Tuning a minibinder against bacterial AP-4-A phosphorylase

Target sequence: MNQRPLWAPWRIEYIRGSREEECFICRVLESPPEKSREDLVLFRGEHAMIMLNRFPYNSGHLLVAPRRHVAGYEELDAAEHAEISSLSARAIRILRDVMYPDGFNVGFNLGAAGGAGLESHIHQHIVPRWTGDTNFMPVLGDTRVVPEALESTYDVLKPRFG

Starting binder, 79 residues: MERPRIKQEGEAWRDGDRLAVFVPHEDRILRFVFRRQADGSYRPESVRVPKGEVPADARLNREGDRIIVDAEIPAEDLR

Folding the sequences together gives this model.
Amino acid sequence: MNQRPLWAPWRIEYIRGSREEECFICRVLESPPEKSREDLVLFRGEHAMIMLNRFPYNSGHLLVAPRRHVAGYEELDAAEHAEISSLSARAIRILRDVMYPDGFNVGFNLGAAGGAGLESHIHQHIVPRWTGDTNFMPVLGDTRVVPEALESTYDVLKPRFG
Amino acid sequence: MERPRIKQEGEAWRDGDRLAVFVPHEDRILRFVFRRQADGSYRPESVRVPKGEVPADARLNREGDRIIVDAEIPAEDLR
């Protein structure tokens, strides 16, 4: 369709999508704290944050990301690595206590070839799993708005994060 | 014998004829598993509670776009 950016404002946004203003993580970090429920932000740390994924592969799917807009795992500094690791451990403990999963998938998808949906702002996925899980698909329709059930999940998790 | 009744909207995930419905209840999220029958109805199989997977005494209802679980769970299973 549009192989040249002249007629595609989204093409400009794609190029600028590497920039903080078009990054959904940066956008929710810039939002006032009273919008945390709407933005699904569970915890704001000094160097990193935790949020509930709006489009989860399984219920309880969390994202842990640095506050700084960086794309590469190798670009994270020691304080960021330490806090992402400690917040991830805390998130796993909370998910175990709340949902009783049998296991987790924990990891980063780096770059489009690595499966990243947002390449410009690195984020760690934490996905709880139950024995017998295969390719469960959500039954929430095609809408990208936050359903009431996802907000209820947020409400159970939020107090555990303080 | 205490069997609190839970009637709550949940998040639903489908894999073939299995449906996992995650129901917020108090400070927990309970995972119910149902199996879709040939007639389109859902038979309850299990619920995940602190001690593990136990048989579920539950029904699945749909109210518009919402999926509602209506269940009775022994209080001891929730501890």

The site on the target combines loops (Pro56 to Ser59, Tyr100, Trp130 to Asn135) with helical surface around Val98, Met99 and Glu148 to Arg160. The binder meets it mainly with beta strands. All structures and binding effects here are computed, not measured in a lab. Each variant is built on and compared with the template, meaning the best design so far.

Under W13I/D15Y, the predicted interface becomes neither stronger nor weaker. On the binder's second strand, Trp13 lies against target Pro56 to Ser59 and Phe136 to Pro138, whereas isoleucine reaches only Asn58. Tyr15 trades the aspartate's hydrogen bond to target Thr134 for one to Asn58, which may offset the lost packing.

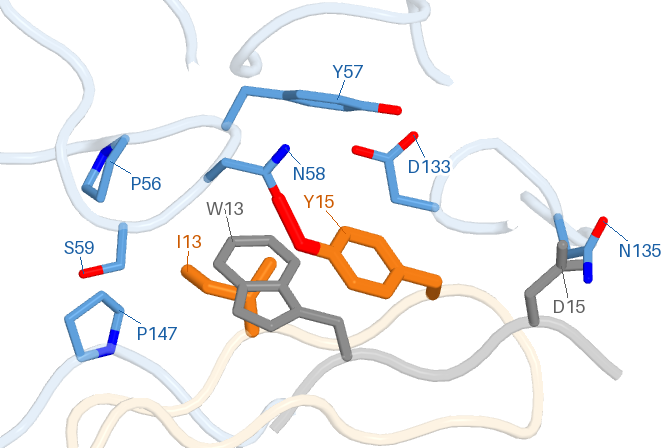
W13I/D15Y near target Pro56 to Ser59 and Asp133, with old side chains gray, new ones orange and target residues blue. Each close-up shows one of several predicted models, with close polar atoms joined by dashes; a bond that most other predictions lack is treated as absent in the text.

With A12V/R14M, modelled binding comes out about equal to the template's. Both second-strand positions hydrogen bond through the backbone, to target Val139 and Met137 respectively. Those bonds survive, which probably explains the tolerance, and the methionine adds contact with Val139. The template stays.

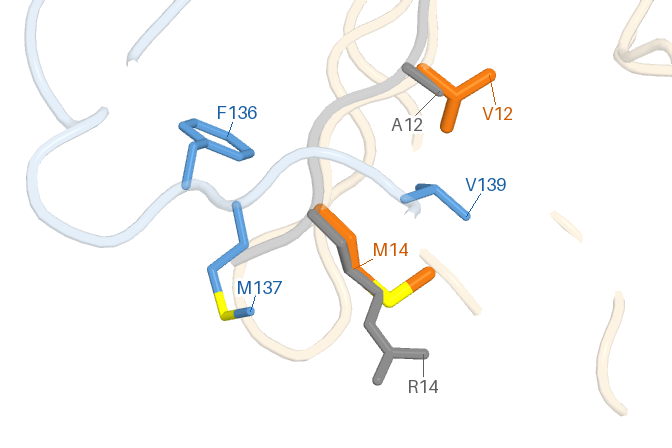
A12V/R14M beside target Phe136, Met137 and Val139.

The takeaway for R31E/R48K is that predicted binding deteriorates sharply. Arg31, on the binder's fourth strand, loses its salt bridge to target Asp133 and puts an acid in its place. On the fifth strand, Lys48 keeps the arginine's bridge to target Asp102 but no longer rests on Trp130. The charge reversal is the likelier culprit, though the two are not separated here.

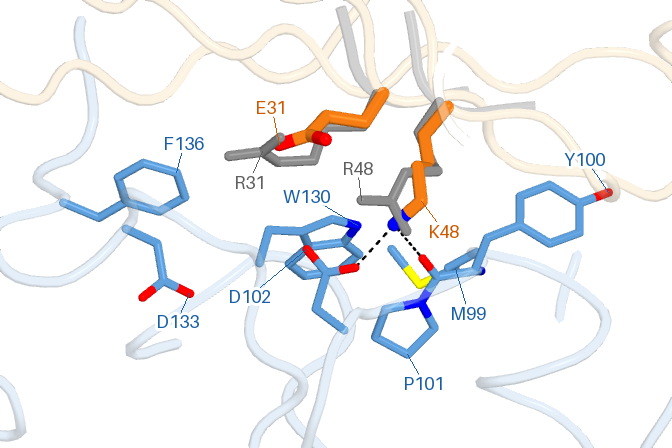
R31E/R48K with target Tyr100, Asp102, Trp130 and Asp133.

Computed binding by the W13E/R18K variant trails the template's by a wide margin. Lys18, on the binder's third strand, preserves the hydrogen bond to target Gly132 and adds a salt bridge to Asp133. Glu13 bonds to the target's Ser59 backbone but gives up most of the tryptophan's packing. A charge may be costly to bury there.

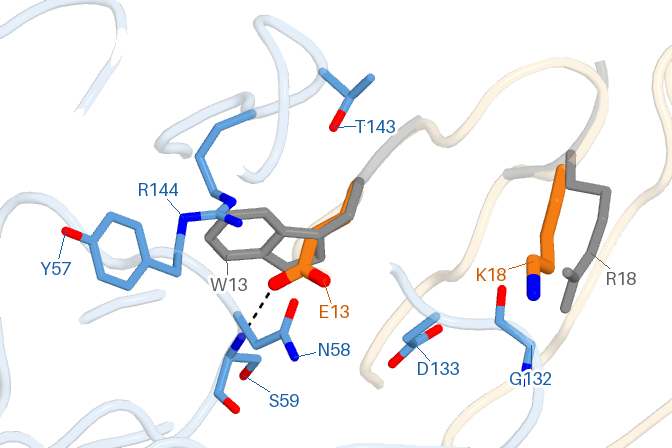
W13E/R18K near target Asn58, Ser59, Gly132 and Asp133.

If we introduce W13F, the prediction is tighter binding. Phenylalanine touches the same target residues as tryptophan, and binder Asp15 gains a hydrogen bond to the target's Asn135 backbone. The smaller ring may simply fit more comfortably between the loops. This becomes the template.

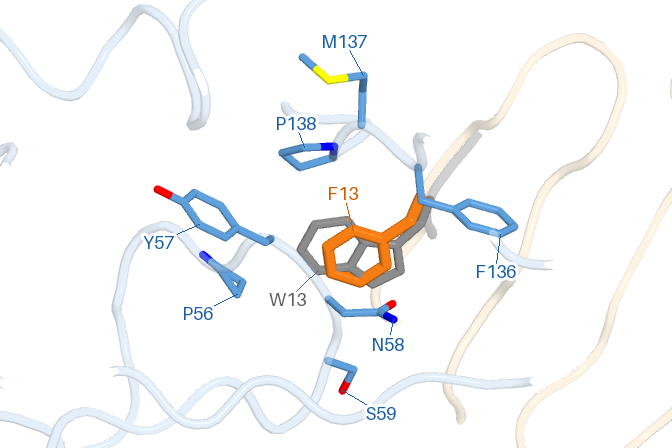
W13F among target Pro56 to Ser59 and Phe136 to Pro138.

With F13R applied, binding is expected to be greatly reduced. Arginine hydrogen bonds to the backbone of target Pro56 and Tyr57, but most of the ring's packing goes, and binder Ala12 detaches from target Val139. Together with the glutamate result, this suggests that the spot dislikes either charge.

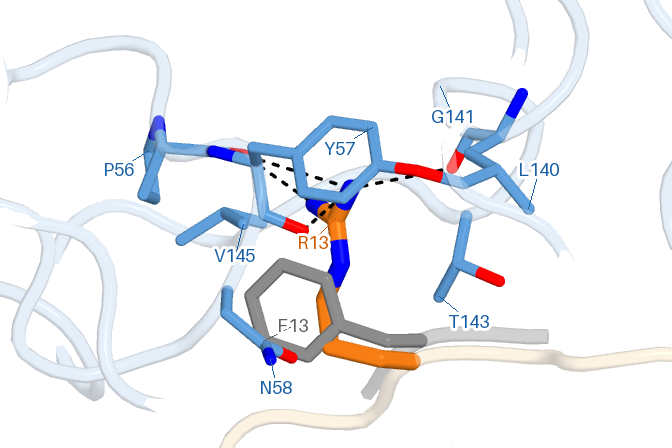
F13R beside target Pro56, Tyr57 and Asn58.

Under A12D/R18F, the modelled interface becomes much weaker, and the binder sits in a different pose. Asp12 makes no lasting contact, so the backbone pairing with target Val139 is gone. Phe18 swaps the hydrogen bond to target Gly132 for contact with Phe136. With the whole pose shifted, neither substitution can be singled out.

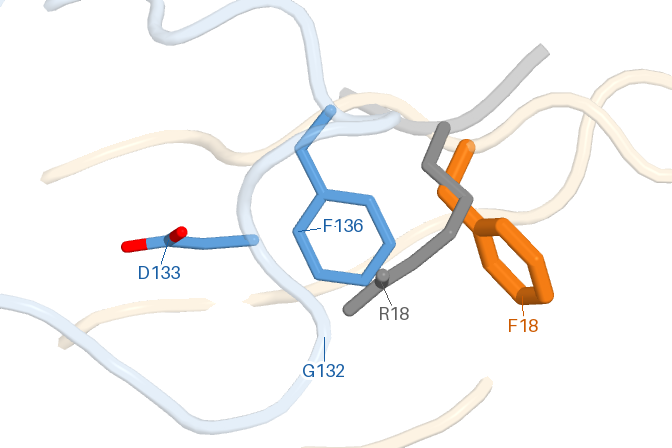
R18F near target Gly132, Asp133 and Phe136.

With R31A, predicted binding comes out weaker than the template's. The arginine lies against target Trp130 and pairs its charge with Asp133, and alanine is too short to do either. This isolates Arg31 as a useful binder residue.

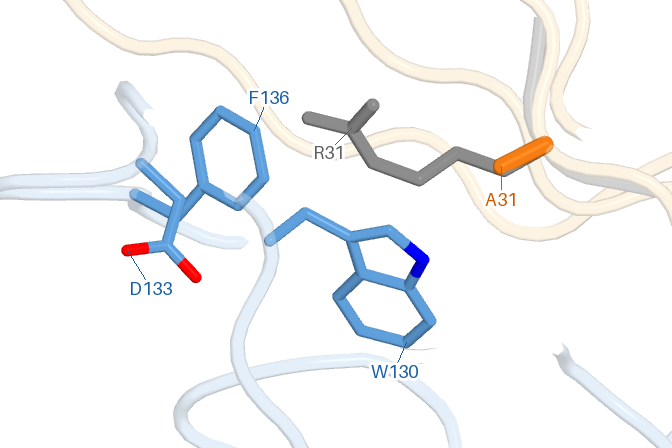
R31A with target Trp130, Asp133 and Phe136.

For F22A/R31L, the computed takeaway is that binding deteriorates. Phe22, on the binder's third strand, sits against target Ser59, Met99 and Trp130, while alanine only grazes Ser59. Leu31 retains contact with Trp130 but cannot form the salt bridge. Binder Arg48 also loses its bond to the target's Tyr100 backbone, so several losses may contribute.

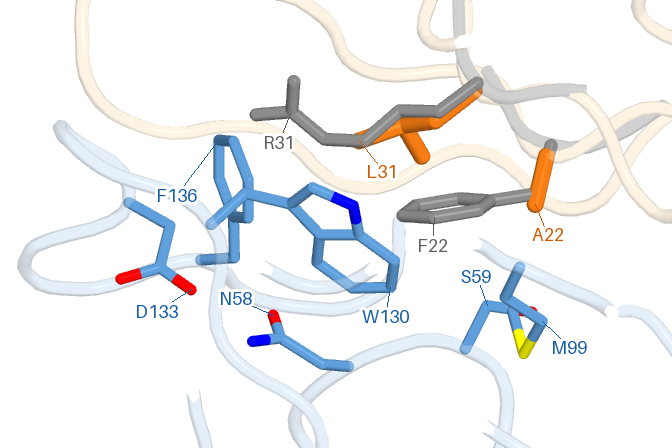
F22A/R31L near target Ser59, Met99, Trp130 and Asp133.

Predicted binding by the E11T/D15M variant falls far behind the template's. Glu11, on the binder's second strand, accepts hydrogen bonds from target Ser59 and Thr153, and the shorter threonine makes neither. Met15 gives up the aspartate's bonds to target Thr134 and Asn135. Since Asp15 was replaced earlier without net harm, position 11 is the stronger suspect.

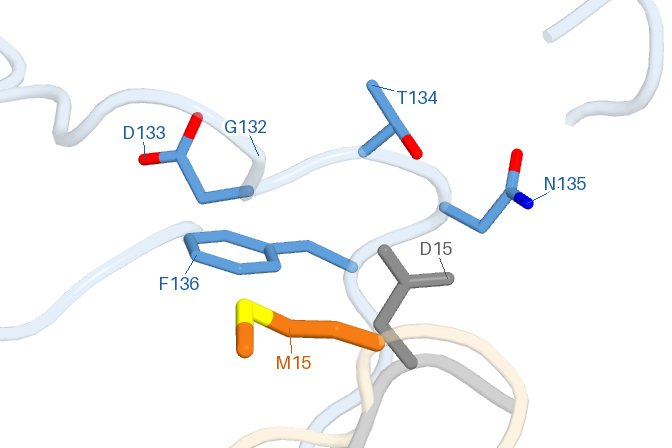
D15M beside the target stretch from Gly132 to Phe136.

If we introduce F22L, we see looser binding in the model. Leucine still touches target Ser59 and Trp130 but no longer reaches Met99. Being hydrophobic is apparently not enough here, and the ring's size or flat shape seems to matter.

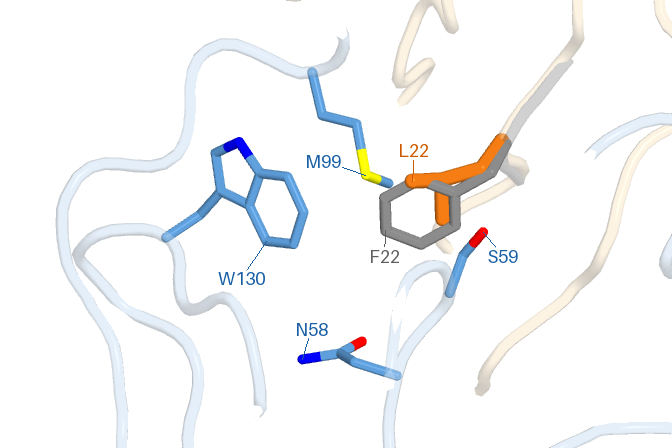
F22L with target Ser59, Met99 and Trp130.

With E11R applied, predicted binding is heavily reduced. The arginine bonds to the backbone of target Arg54 and touches Pro56 and Leu150, abandoning Ser59 and Thr153. Those hydroxyls are natural partners for a carboxylate, and losing them is the common thread with the threonine variant.

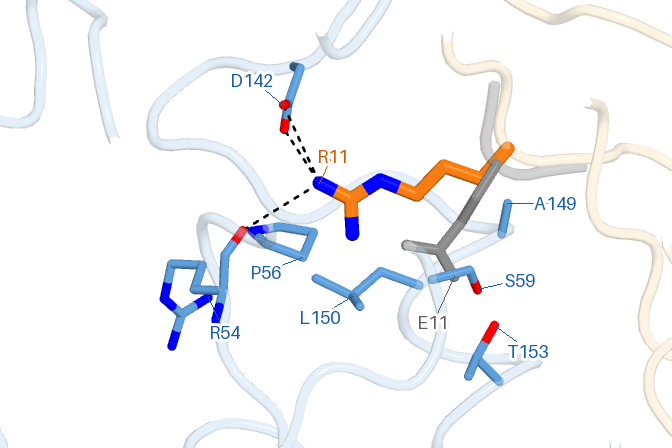
E11R among target Arg54, Pro56, Ser59, Leu150 and Thr153.

Under I29F, the computed interface becomes far weaker. Ile29, on the binder's fourth strand, pairs its backbone with target Val98 and nestles against Val98, Met99, Thr153 and Val156. Phenylalanine keeps all that and reaches Leu157, but binder Phe22 loses target Met99 and binder Pro24 loses target Ser152. The bulkier ring probably props its neighbors away from the surface.

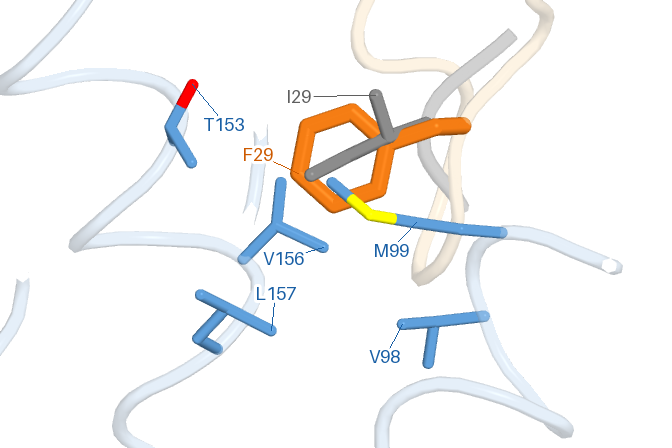
I29F with target Val98, Met99, Thr153, Val156 and Leu157.

With R18I/I29M, modelled binding comes out weaker than the template's. Ile18 touches target Phe136 but cannot make the arginine's hydrogen bond to Gly132. Met29 has the same partners as isoleucine, so the contacts show no fault there, although a flexible chain may fit less snugly. Either substitution could be responsible.

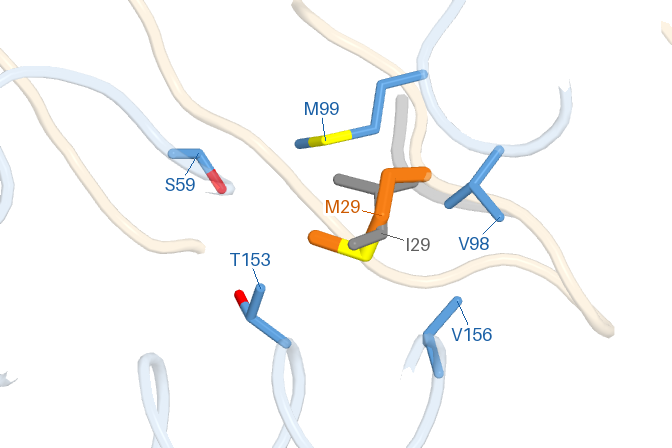
I29M near target Val98, Met99, Thr153 and Val156.

The takeaway for E9I/R14L is that predicted binding improves. Glu9, on the binder's first strand, sits close to the like charge of target Glu148, whereas isoleucine rests against Glu148 and Ala149 without that repulsion. Leu14 drops the backbone bond to target Met137 and makes only glancing contact. Meanwhile binder Ala12 switches its backbone partner from target Val139 to Arg144, and binder Glu11 gains contact with Val145. Charge relief is a plausible cause, but so is this rearrangement, and neither substitution is tested alone. Both are carried forward.

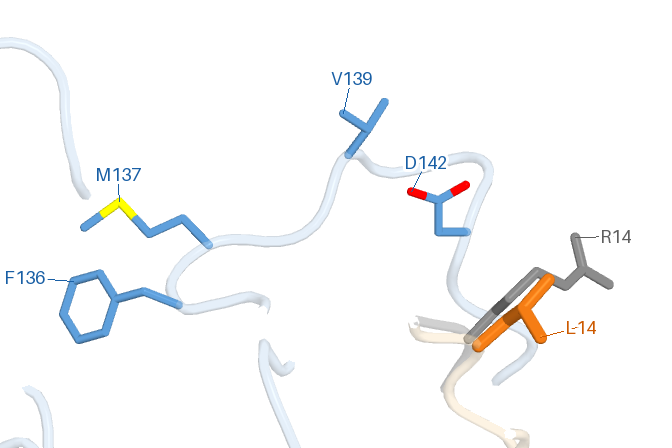
R14L near target Phe136, Met137, Val139 and Asp142.

The best design overall is therefore E9I/W13F/R14L, predicted to bind much better than the starting binder, with a confidently modelled interface.

Final sequence: MERPRIKQIGEAFLDGDRLAVFVPHEDRILRFVFRRQADGSYRPESVRVPKGEVPADARLNREGDRIIVDAEIPAEDLR

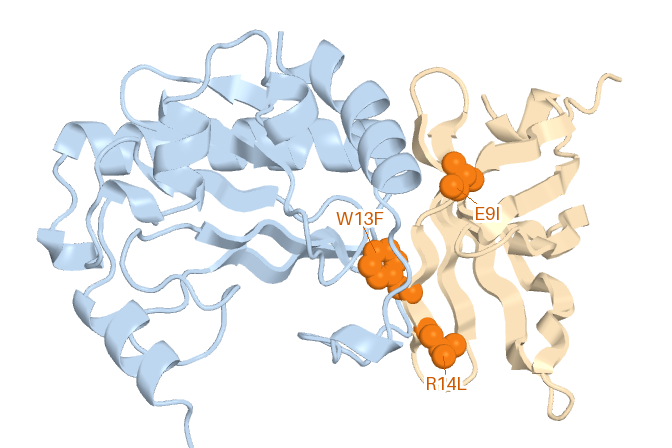
The final complex, with the target pale blue, the binder pale orange and side chains that differ from the start as orange spheres.

The predictions favor a binder with well-fitted nonpolar side chains at the center. Position 13 prefers phenylalanine against target Pro56 to Ser59, and both variants with a charge there fare badly. Position 22 wants a ring that spans target Ser59, Met99 and Trp130. Position 29 does best with isoleucine between target Val98 and Val156, where aromatic bulk should be avoided.

Around that core, the models favor keeping binder Glu11 on the hydroxyls of target Ser59 and Thr153, and binder Arg31 on target Trp130 and Asp133. With less direct evidence, they also favor a positive hydrogen bond donor at 18 near target Gly132, arginine at 48 near target Asp102, and a nonpolar residue instead of an acid at 9, facing target Glu148. Position 14 accepts nonpolar replacements, and 12 appears safest small and uncharged. Throughout, a new contact is no guarantee of better predicted binding if it displaces one that already fits.